Reading a helical interface: a designed minibinder on glutamyl-tRNA amidotransferase

The target is glutamyl-tRNA amidotransferase from the Terrabacteria group, possibly one domain of it. The binder is a 92-residue minibinder built from three helices.

Target sequence: MKERLQKDLISAMKEHNRKKADTIKSVKAAIQMEEINSKKELSEEEMLSIVTKQVKLRKDAVKDFEKAGRQDLIDSYNEEIDILNEYLPKPLTMEEINSIIDEAFNVVNPKAQSDMGKIMKEISPKLKNRADMGEVNKIIKEKLSQI
Starting binder sequence: SRRRREREALARIRSLAEMAQTALERLRQGLEARDAEGVLREQIKVTGILPIAASLMRESGVADDPLVTRFNSLADQYEEVVQELRERAERQ

Modelled complex:
């Protein structure tokens, strides 16, 4: 991933694509900061988790700008999100997410909200870096309430 | 007209500066409170706002307006926060 980020940064600078260059610099800075904090080089999976968090933080900022009616900022952050998504595995469709959740419910056979952890343990490997876990949690909580 | 376009650019820059200042204030509060999640949340806002405002200033040519000085001060303040974040990480 680091090599790809560096190549894409150089390409974005040559193309005068400031938005893409700045977005890539943000990811590289976040990876560097985590390597300093953890005192080790990050694995590919750990770097994917950094990029996933970068997307989530921007989605949360978009929600705040929606409340403030700042469409220019919304459009800008959505462009950054699109750039970052190029470094992530293809996101699961809602149909795929619901299928994985339904399979987990069949396996775990939950009886109460207290079984949320068992459901999450079953689905987590299948959804890692491919789904919004906040939205997944909402779906699971709603399904558990219907039991 | 040029004067209308200049006023529109300044209004946009003023709005962005106000948002960046608020985010920077919250970022500093999170730093003092050792709220790592809050710091990241506000940092993402500042880093998204500053380049848009800088692009507007370049495109509009409003180099002599007090808003440009205010904005550059906010950018400098943000760089100071970045340095503090790095120093804290190195001290861990």
């Amino acid at each position: 991933m680091k090599e790809r980020l560096q190549k894409d940064l150089i390409s974005a600078m040559k193309e005068h694509n400031r938005k893409k260059a700045d977005t890539i610099k943000s990811v590289k800075a976040a990876i560097q900061m985590e390597e300093i904090n953890s005192k080790k080089e990050l694995s590919e999976e750990e770097m994917l988790s950094i990029v996933t968090k970068q997307v989530k933080l921007r989605k949360d900022a978009v929600k705040d700008f929606e409340k403030a009616g700042r469409q220019d900022l919304i459009d800008s952050y959505n462009e950054e999100i699109d750039i970052l998504n190029e470094y992530l595995p293809k996101p699961l469709t809602m149909e795929e997410i619901n299928s994985i959740i339904d399979e987990a419910f069949n396996v775990v056979n939950p009886k109460a909200q207290s079984d949320m952890g068992k459901i999450m343990k079953e689905i987590s490997p299948k959804l890692k870096n491919r789904a919004d876990m906040g939205e997944v949690n909402k779906i699971i909580k709603e399904k558990l309430s219907q039991i | 007209s040029r004067r209308r376009r200049e006023r529109e650019a300044l209004a946009r820059i003023r709005s962005l500066a106000e948002m960046a200042q608020t985010a920077l204030e919250r970022l500093r509060q999170g730093l003092e409170a050792r709220d790592a999640e809050g710091v990241l949340r506000e940092q993402i806002k500042v880093t998204g706002i500053l380049p848009i405002a800088a692009s507007l200033m370049r495109e509009s040519g409003v180099a002599d307006d007090p808003l440009v000085t205010r904005f550059n001060s906010l950018a400098d303040q943000y760089e100071e926060v970045v340095q503090e974040l790095r120093e804290r990480a190195e001290r861990q």

Every structure and every change in binding described here is computed by a prediction model; nothing is measured at the bench.

The site is mostly helical. It mixes greasy residues (target I36, L57, F65, L73, Y77) with charged ones (target R18, K53, D64, R70, D72). In the starting model, binder helix 1 places L16 against target L73 and M19 against target F65, R70 and L73, while R12 pairs with target D72 and S15 hydrogen-bonds to target R70. Helix 2 supplies L40 and I44 against target L57, salt bridges from E37 to target K53 and from K45 to target D64, and I52 against target S76. Helix 3 sets A89 on target I36, and the chain end at Q92 reaches target K39. Each mutant below is compared with the baseline, meaning the best design so far.

1. What happens when a charged residue near a greasy patch becomes aromatic? The mutation is R86F, on helix 3. In the baseline, R86 only grazes target M33 and I36.
Result: predicted binding is greatly reduced, and the baseline stays. F86 does settle against target I36, but binder M19, on helix 1, loses its contact with target R70. That single loss hardly seems enough to account for so large a drop, so the contacts leave it largely unexplained.

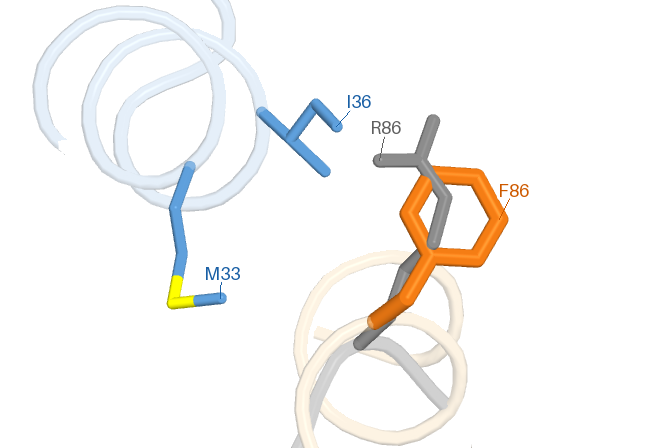
Close-up of R86F with target M33 and I36; the old side chain is gray, the new one orange and the target's residues blue. Dashes in these pictures mark polar contacts in a single prediction; only those that persist from model to model count as bonds in the text.

2. Does the shape of a greasy side chain matter if its size does not change? The mutation is L85I, on helix 3, where L85 makes only a slight contact with target M33.
Result: the modelled interaction gets weaker, and the baseline is kept. I85 touches target M33 as lightly as before, but nearby A89 no longer rests on target I36. Leucine and isoleucine match in size and polarity, so the different branching may be what disturbs this helix.

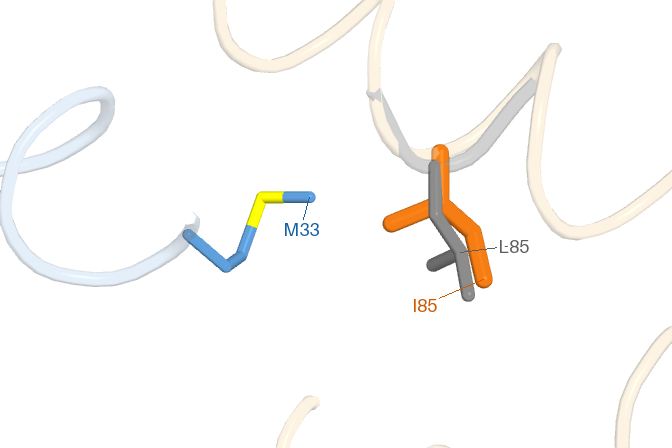
Close-up of L85I with target M33.

3. Can a small residue in a greasy contact take on a hydroxyl group? The mutation is A89S, near the end of helix 3. A89 lies directly against target I36.
Result: predicted affinity falls sharply, and the baseline stands. The model does not place the binder reliably enough to read contacts for S89. A likely reason is polarity: serine is only slightly larger than alanine, but its hydroxyl gains little beside a greasy isoleucine.

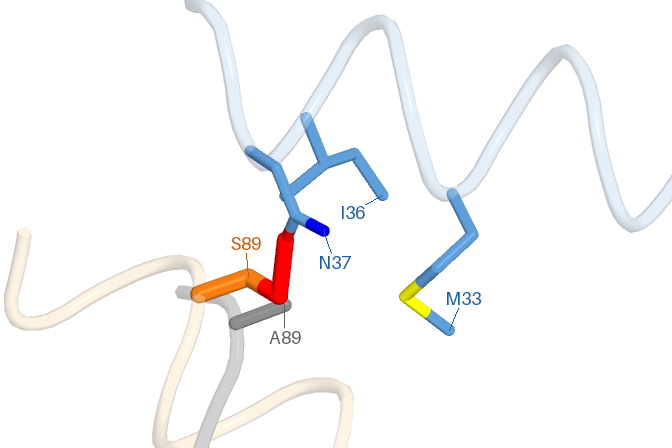
Close-up of A89S with target M33, I36 and N37.

4. Would a negative charge at the chain end suit a nearby lysine? The mutation is Q92E, at the last residue of the binder. The backbone of Q92 hydrogen-bonds to target K39.
Result: the mutation is expected to hurt, and by a large margin, so the baseline is unchanged. E92 keeps only a glancing contact with target K39, and the backbone hydrogen bond is gone. Opposite charges should attract, so charge alone would have suggested the reverse; the lost hydrogen bond is the likelier cause.

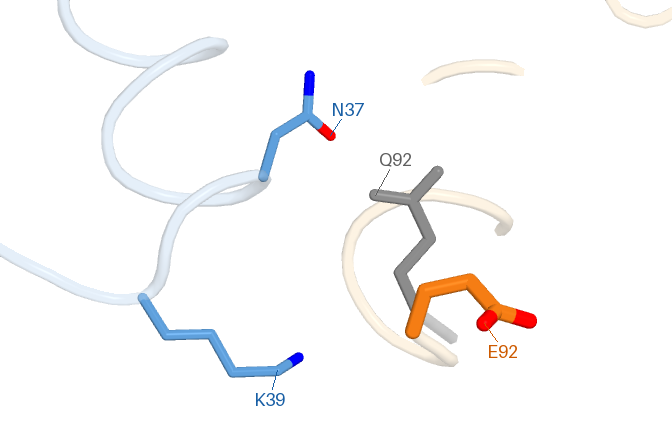
Close-up of Q92E with target N37 and K39.

5. What if a greasy residue in the middle of the interface loses one carbon? The mutation is I44V, on helix 2. I44 touches target L57, R58 and Y77, and its backbone also hydrogen-bonds to target Y77.
Result: the modelled interaction gets stronger, and I44V joins the baseline. V44 keeps target L57 and R58 and the backbone hydrogen bond, though its side chain gives up target Y77. Next to it, K45 gains a contact with target A61. The slightly smaller valine may simply fit this spot more comfortably.

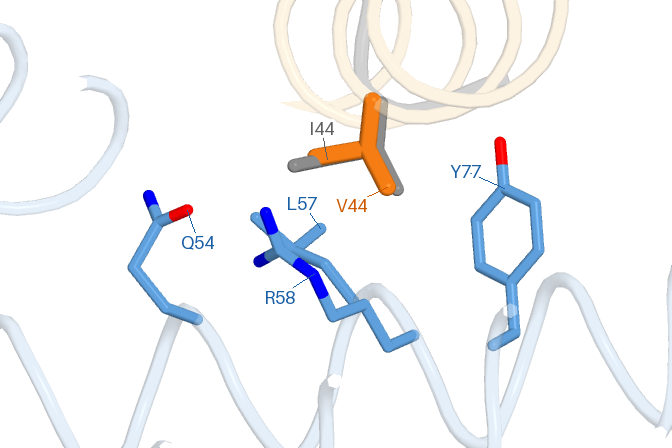
Close-up of I44V with target Q54, L57, R58 and Y77.

6. Does an aromatic ring at position 86 behave differently now that the baseline carries V44? The mutation is R86F again. As before, R86 makes only light contact with target M33 and I36.
Result: predicted binding is again much reduced, and the baseline carries on as it was. This time the model gives no dependable position for F86, so there are no contacts to interpret. Replacing a charged, flexible side chain with a rigid greasy one seems poorly tolerated here, but the reason stays open.

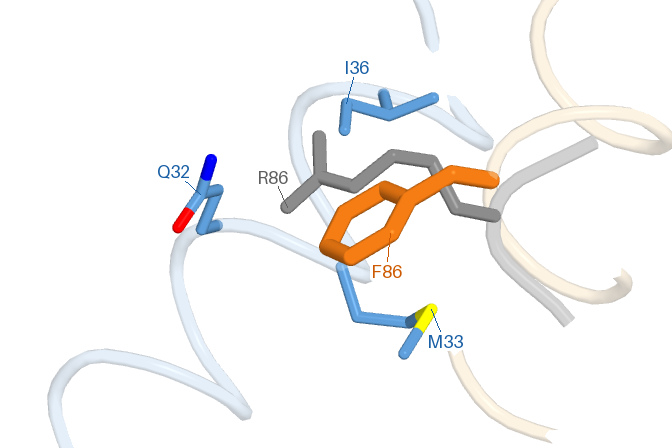
Close-up of R86F in the I44V background, with target Q32, M33 and I36.

7. Can a residue that does not steadily touch the target still matter? The mutation is I13F, on helix 1, where I13 has no lasting target contact.
Result: predicted affinity drops a long way, and the baseline holds. The prediction offers no trustworthy placement for F13. Since I13 is not part of the interface, the bulkier ring may be upsetting the binder's own packing, though the contacts cannot confirm it.

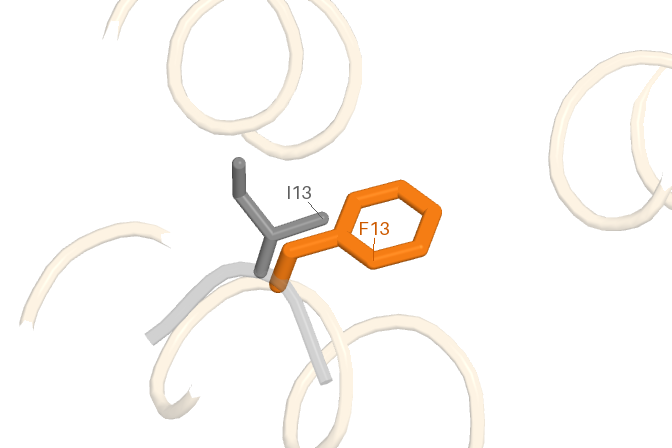
Close-up of I13F, with no target residue near enough to be drawn.

8. How does a polar side chain fare opposite a leucine? The mutation is L16Q, on helix 1. L16 sits against target L73.
Result: the mutation is expected to hurt badly, and the baseline remains. No settled arrangement is modelled for Q16. The likely reason is that a greasy partner for target L73 has been exchanged for an amide that prefers water.

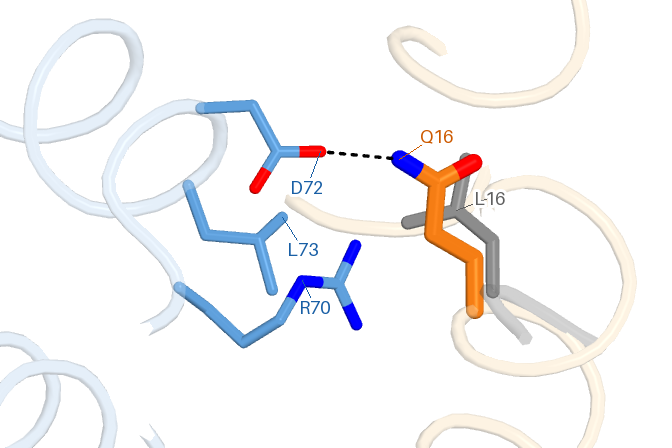
Close-up of L16Q with target R70, D72 and L73.

9. Are lysine and arginine interchangeable opposite an aspartate? The mutation is K45R, on helix 2. K45 forms a salt bridge with target D64, touches target A61, and hydrogen-bonds through its backbone to target Y77.
Result: predicted binding is improved, and K45R is added to the baseline. R45 keeps the salt bridge, the contact with target A61 and the backbone hydrogen bond, while M19 loses its contact with target R70. The listed contacts do not show where the gain comes from; arginine's larger charged group may suit target D64 better.

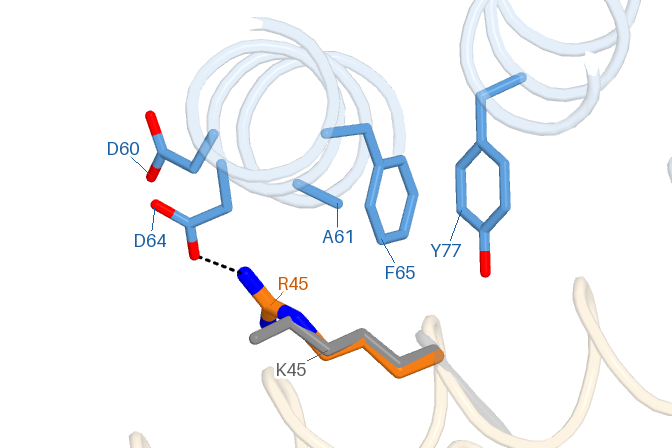
Close-up of K45R with target D60, A61, D64, F65 and Y77.

10. What does removing a methyl group away from the interface do? The mutation is A54G, on helix 2, where A54 has no steady target contact.
Result: predicted binding is essentially unchanged, and the baseline stays. G54 has no steady target contact either, which fits the flat outcome.

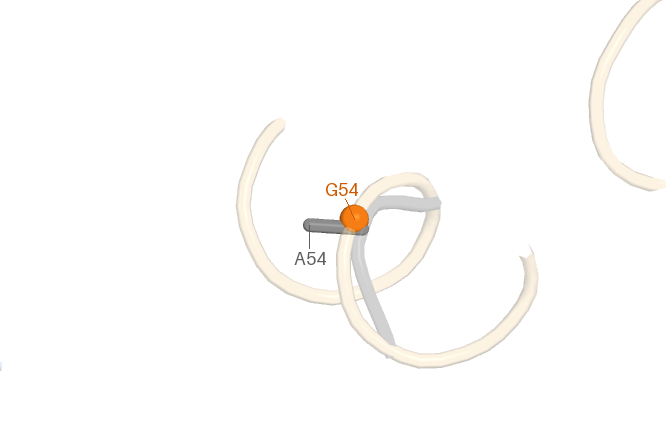
Close-up of A54G, with no target residue near enough to be drawn.

11. Can a new acid find a partner on the target? The mutation is S55D, on helix 2. S55 makes no steady contact with the target.
Result: the modelled interaction stays level, so the mutation is not carried forward. D55 does form a salt bridge with target R18. Its benefit may be cancelled by the cost of pulling two charged groups away from water.

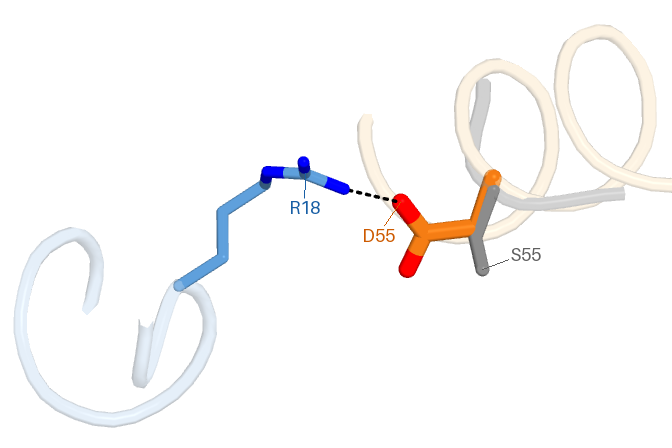
Close-up of S55D with target R18.

12. Does position 86 accept an aromatic ring once R45 is in place too? The mutation is R86F, tested on the current baseline, where R86 now rests against target I36.
Result: predicted affinity falls steeply, and the baseline is untouched. F86 has no reliable modelled position. Losing the arginine's contact with target I36 may contribute, but that contact was only slight in the earlier baselines, so it cannot be the whole story.

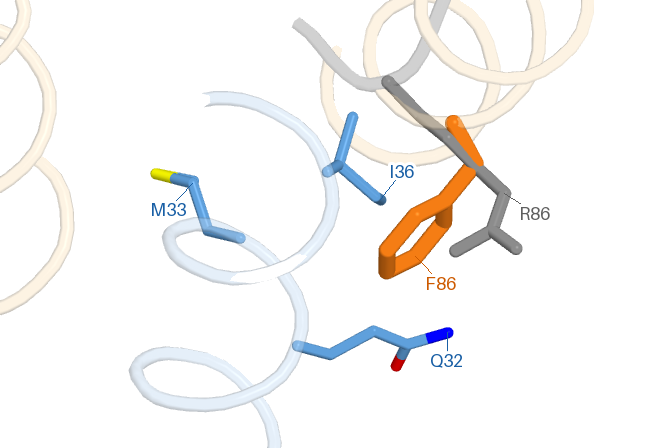
Close-up of R86F in the I44V/K45R background, with target Q32, M33 and I36.

13. What if a salt bridge has one of its charges reversed? The mutation is E37R, on helix 2. E37 pairs with target K53.
Result: the modelled interaction gets weaker, and the baseline is retained. R37 makes no steady contact with the target. Two positive side chains repel each other, which probably explains the loss.

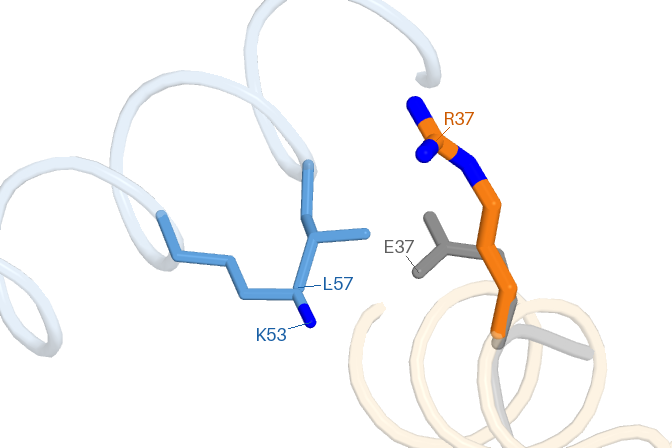
Close-up of E37R with target K53 and L57.

14. Does more greasy surface near target I36 help? The mutation is E90L, on helix 3, where E90 just brushes that isoleucine.
Result: there is no real change in predicted binding, and the baseline stays. L90 does lie against target I36, yet the added contact brings no predicted gain, perhaps because it sits at the edge of the interface.

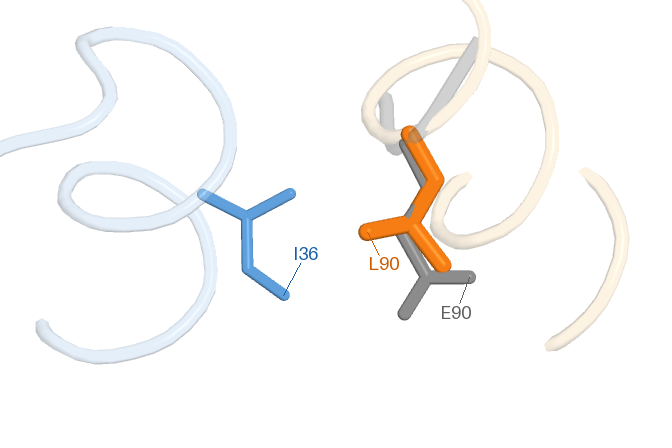
Close-up of E90L with target I36.

15. Is there room for a side chain where the helix has none? The mutation is G48I, on helix 2. G48 passes close to target Y77 and E80.
Result: predicted binding is reduced severely, and the baseline stands. The model finds no dependable placement for I48. The likely reason is size: a bulky side chain has to go where glycine left almost nothing.

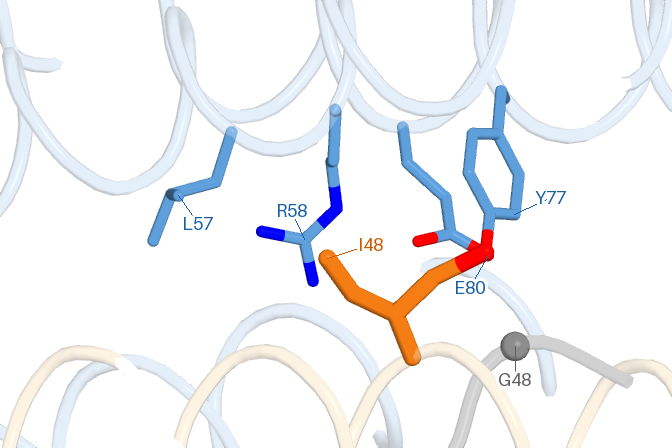
Close-up of G48I with target L57, R58, Y77 and E80.

16. Does turning a repulsion into an attraction pay off? The mutation is R58D, on helix 2. R58 lies near target R18, which carries the same charge.
Result: predicted affinity neither rises nor falls noticeably, and the baseline is kept. D58 forms a salt bridge with target R18, but, as with S55D, the new pair adds nothing visible overall. This charge may be too exposed to water to count for much.

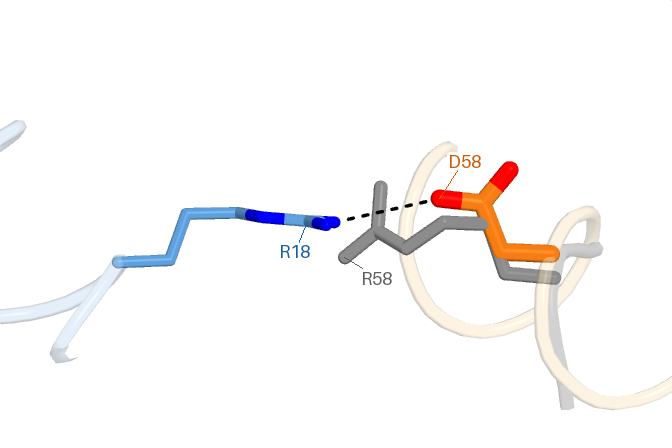
Close-up of R58D with target R18.

The best design therefore carries I44V/K45R, and its predicted binding is far stronger than that of the starting design.

Final binder sequence: SRRRREREALARIRSLAEMAQTALERLRQGLEARDAEGVLREQVRVTGILPIAASLMRESGVADDPLVTRFNSLADQYEEVVQELRERAERQ

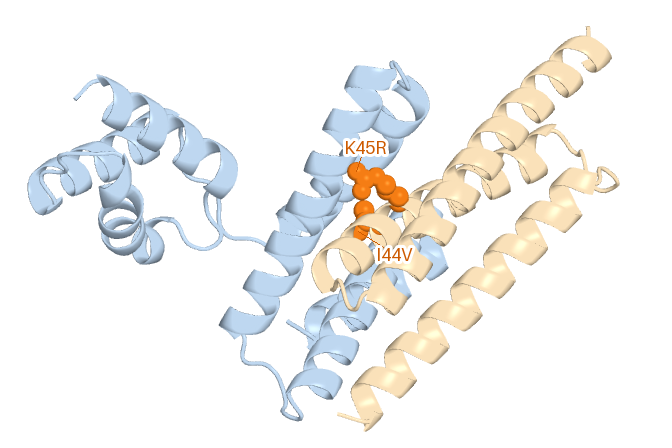
The whole final complex, with the target pale blue, the binder pale orange, and the side chains that differ from the start shown as orange spheres.

What does this target want from a binder? The predictions favor a central helix with a modest greasy residue at 44, where valine does better than isoleucine, and a positive residue at 45 facing target D64, where arginine does better than lysine. They favor a negative residue at 37 opposite target K53, and glycine at 48, close to target Y77 and E80. On helix 1, a greasy residue at 16 suits target L73, and I13 is best left alone even though it does not steadily touch the target. On helix 3, small, greasy alanine at 89 suits target I36, leucine is preferred at 85, and phenylalanine at 86 is best avoided: it fails in three baselines, for reasons the contacts do not settle. At the chain end, Q92 is preferred to glutamate. Finally, a new contact is not a gain in itself: salt bridges to target R18 from 55 or 58, and extra greasy contact with target I36 from 90, leave predicted binding about where it was.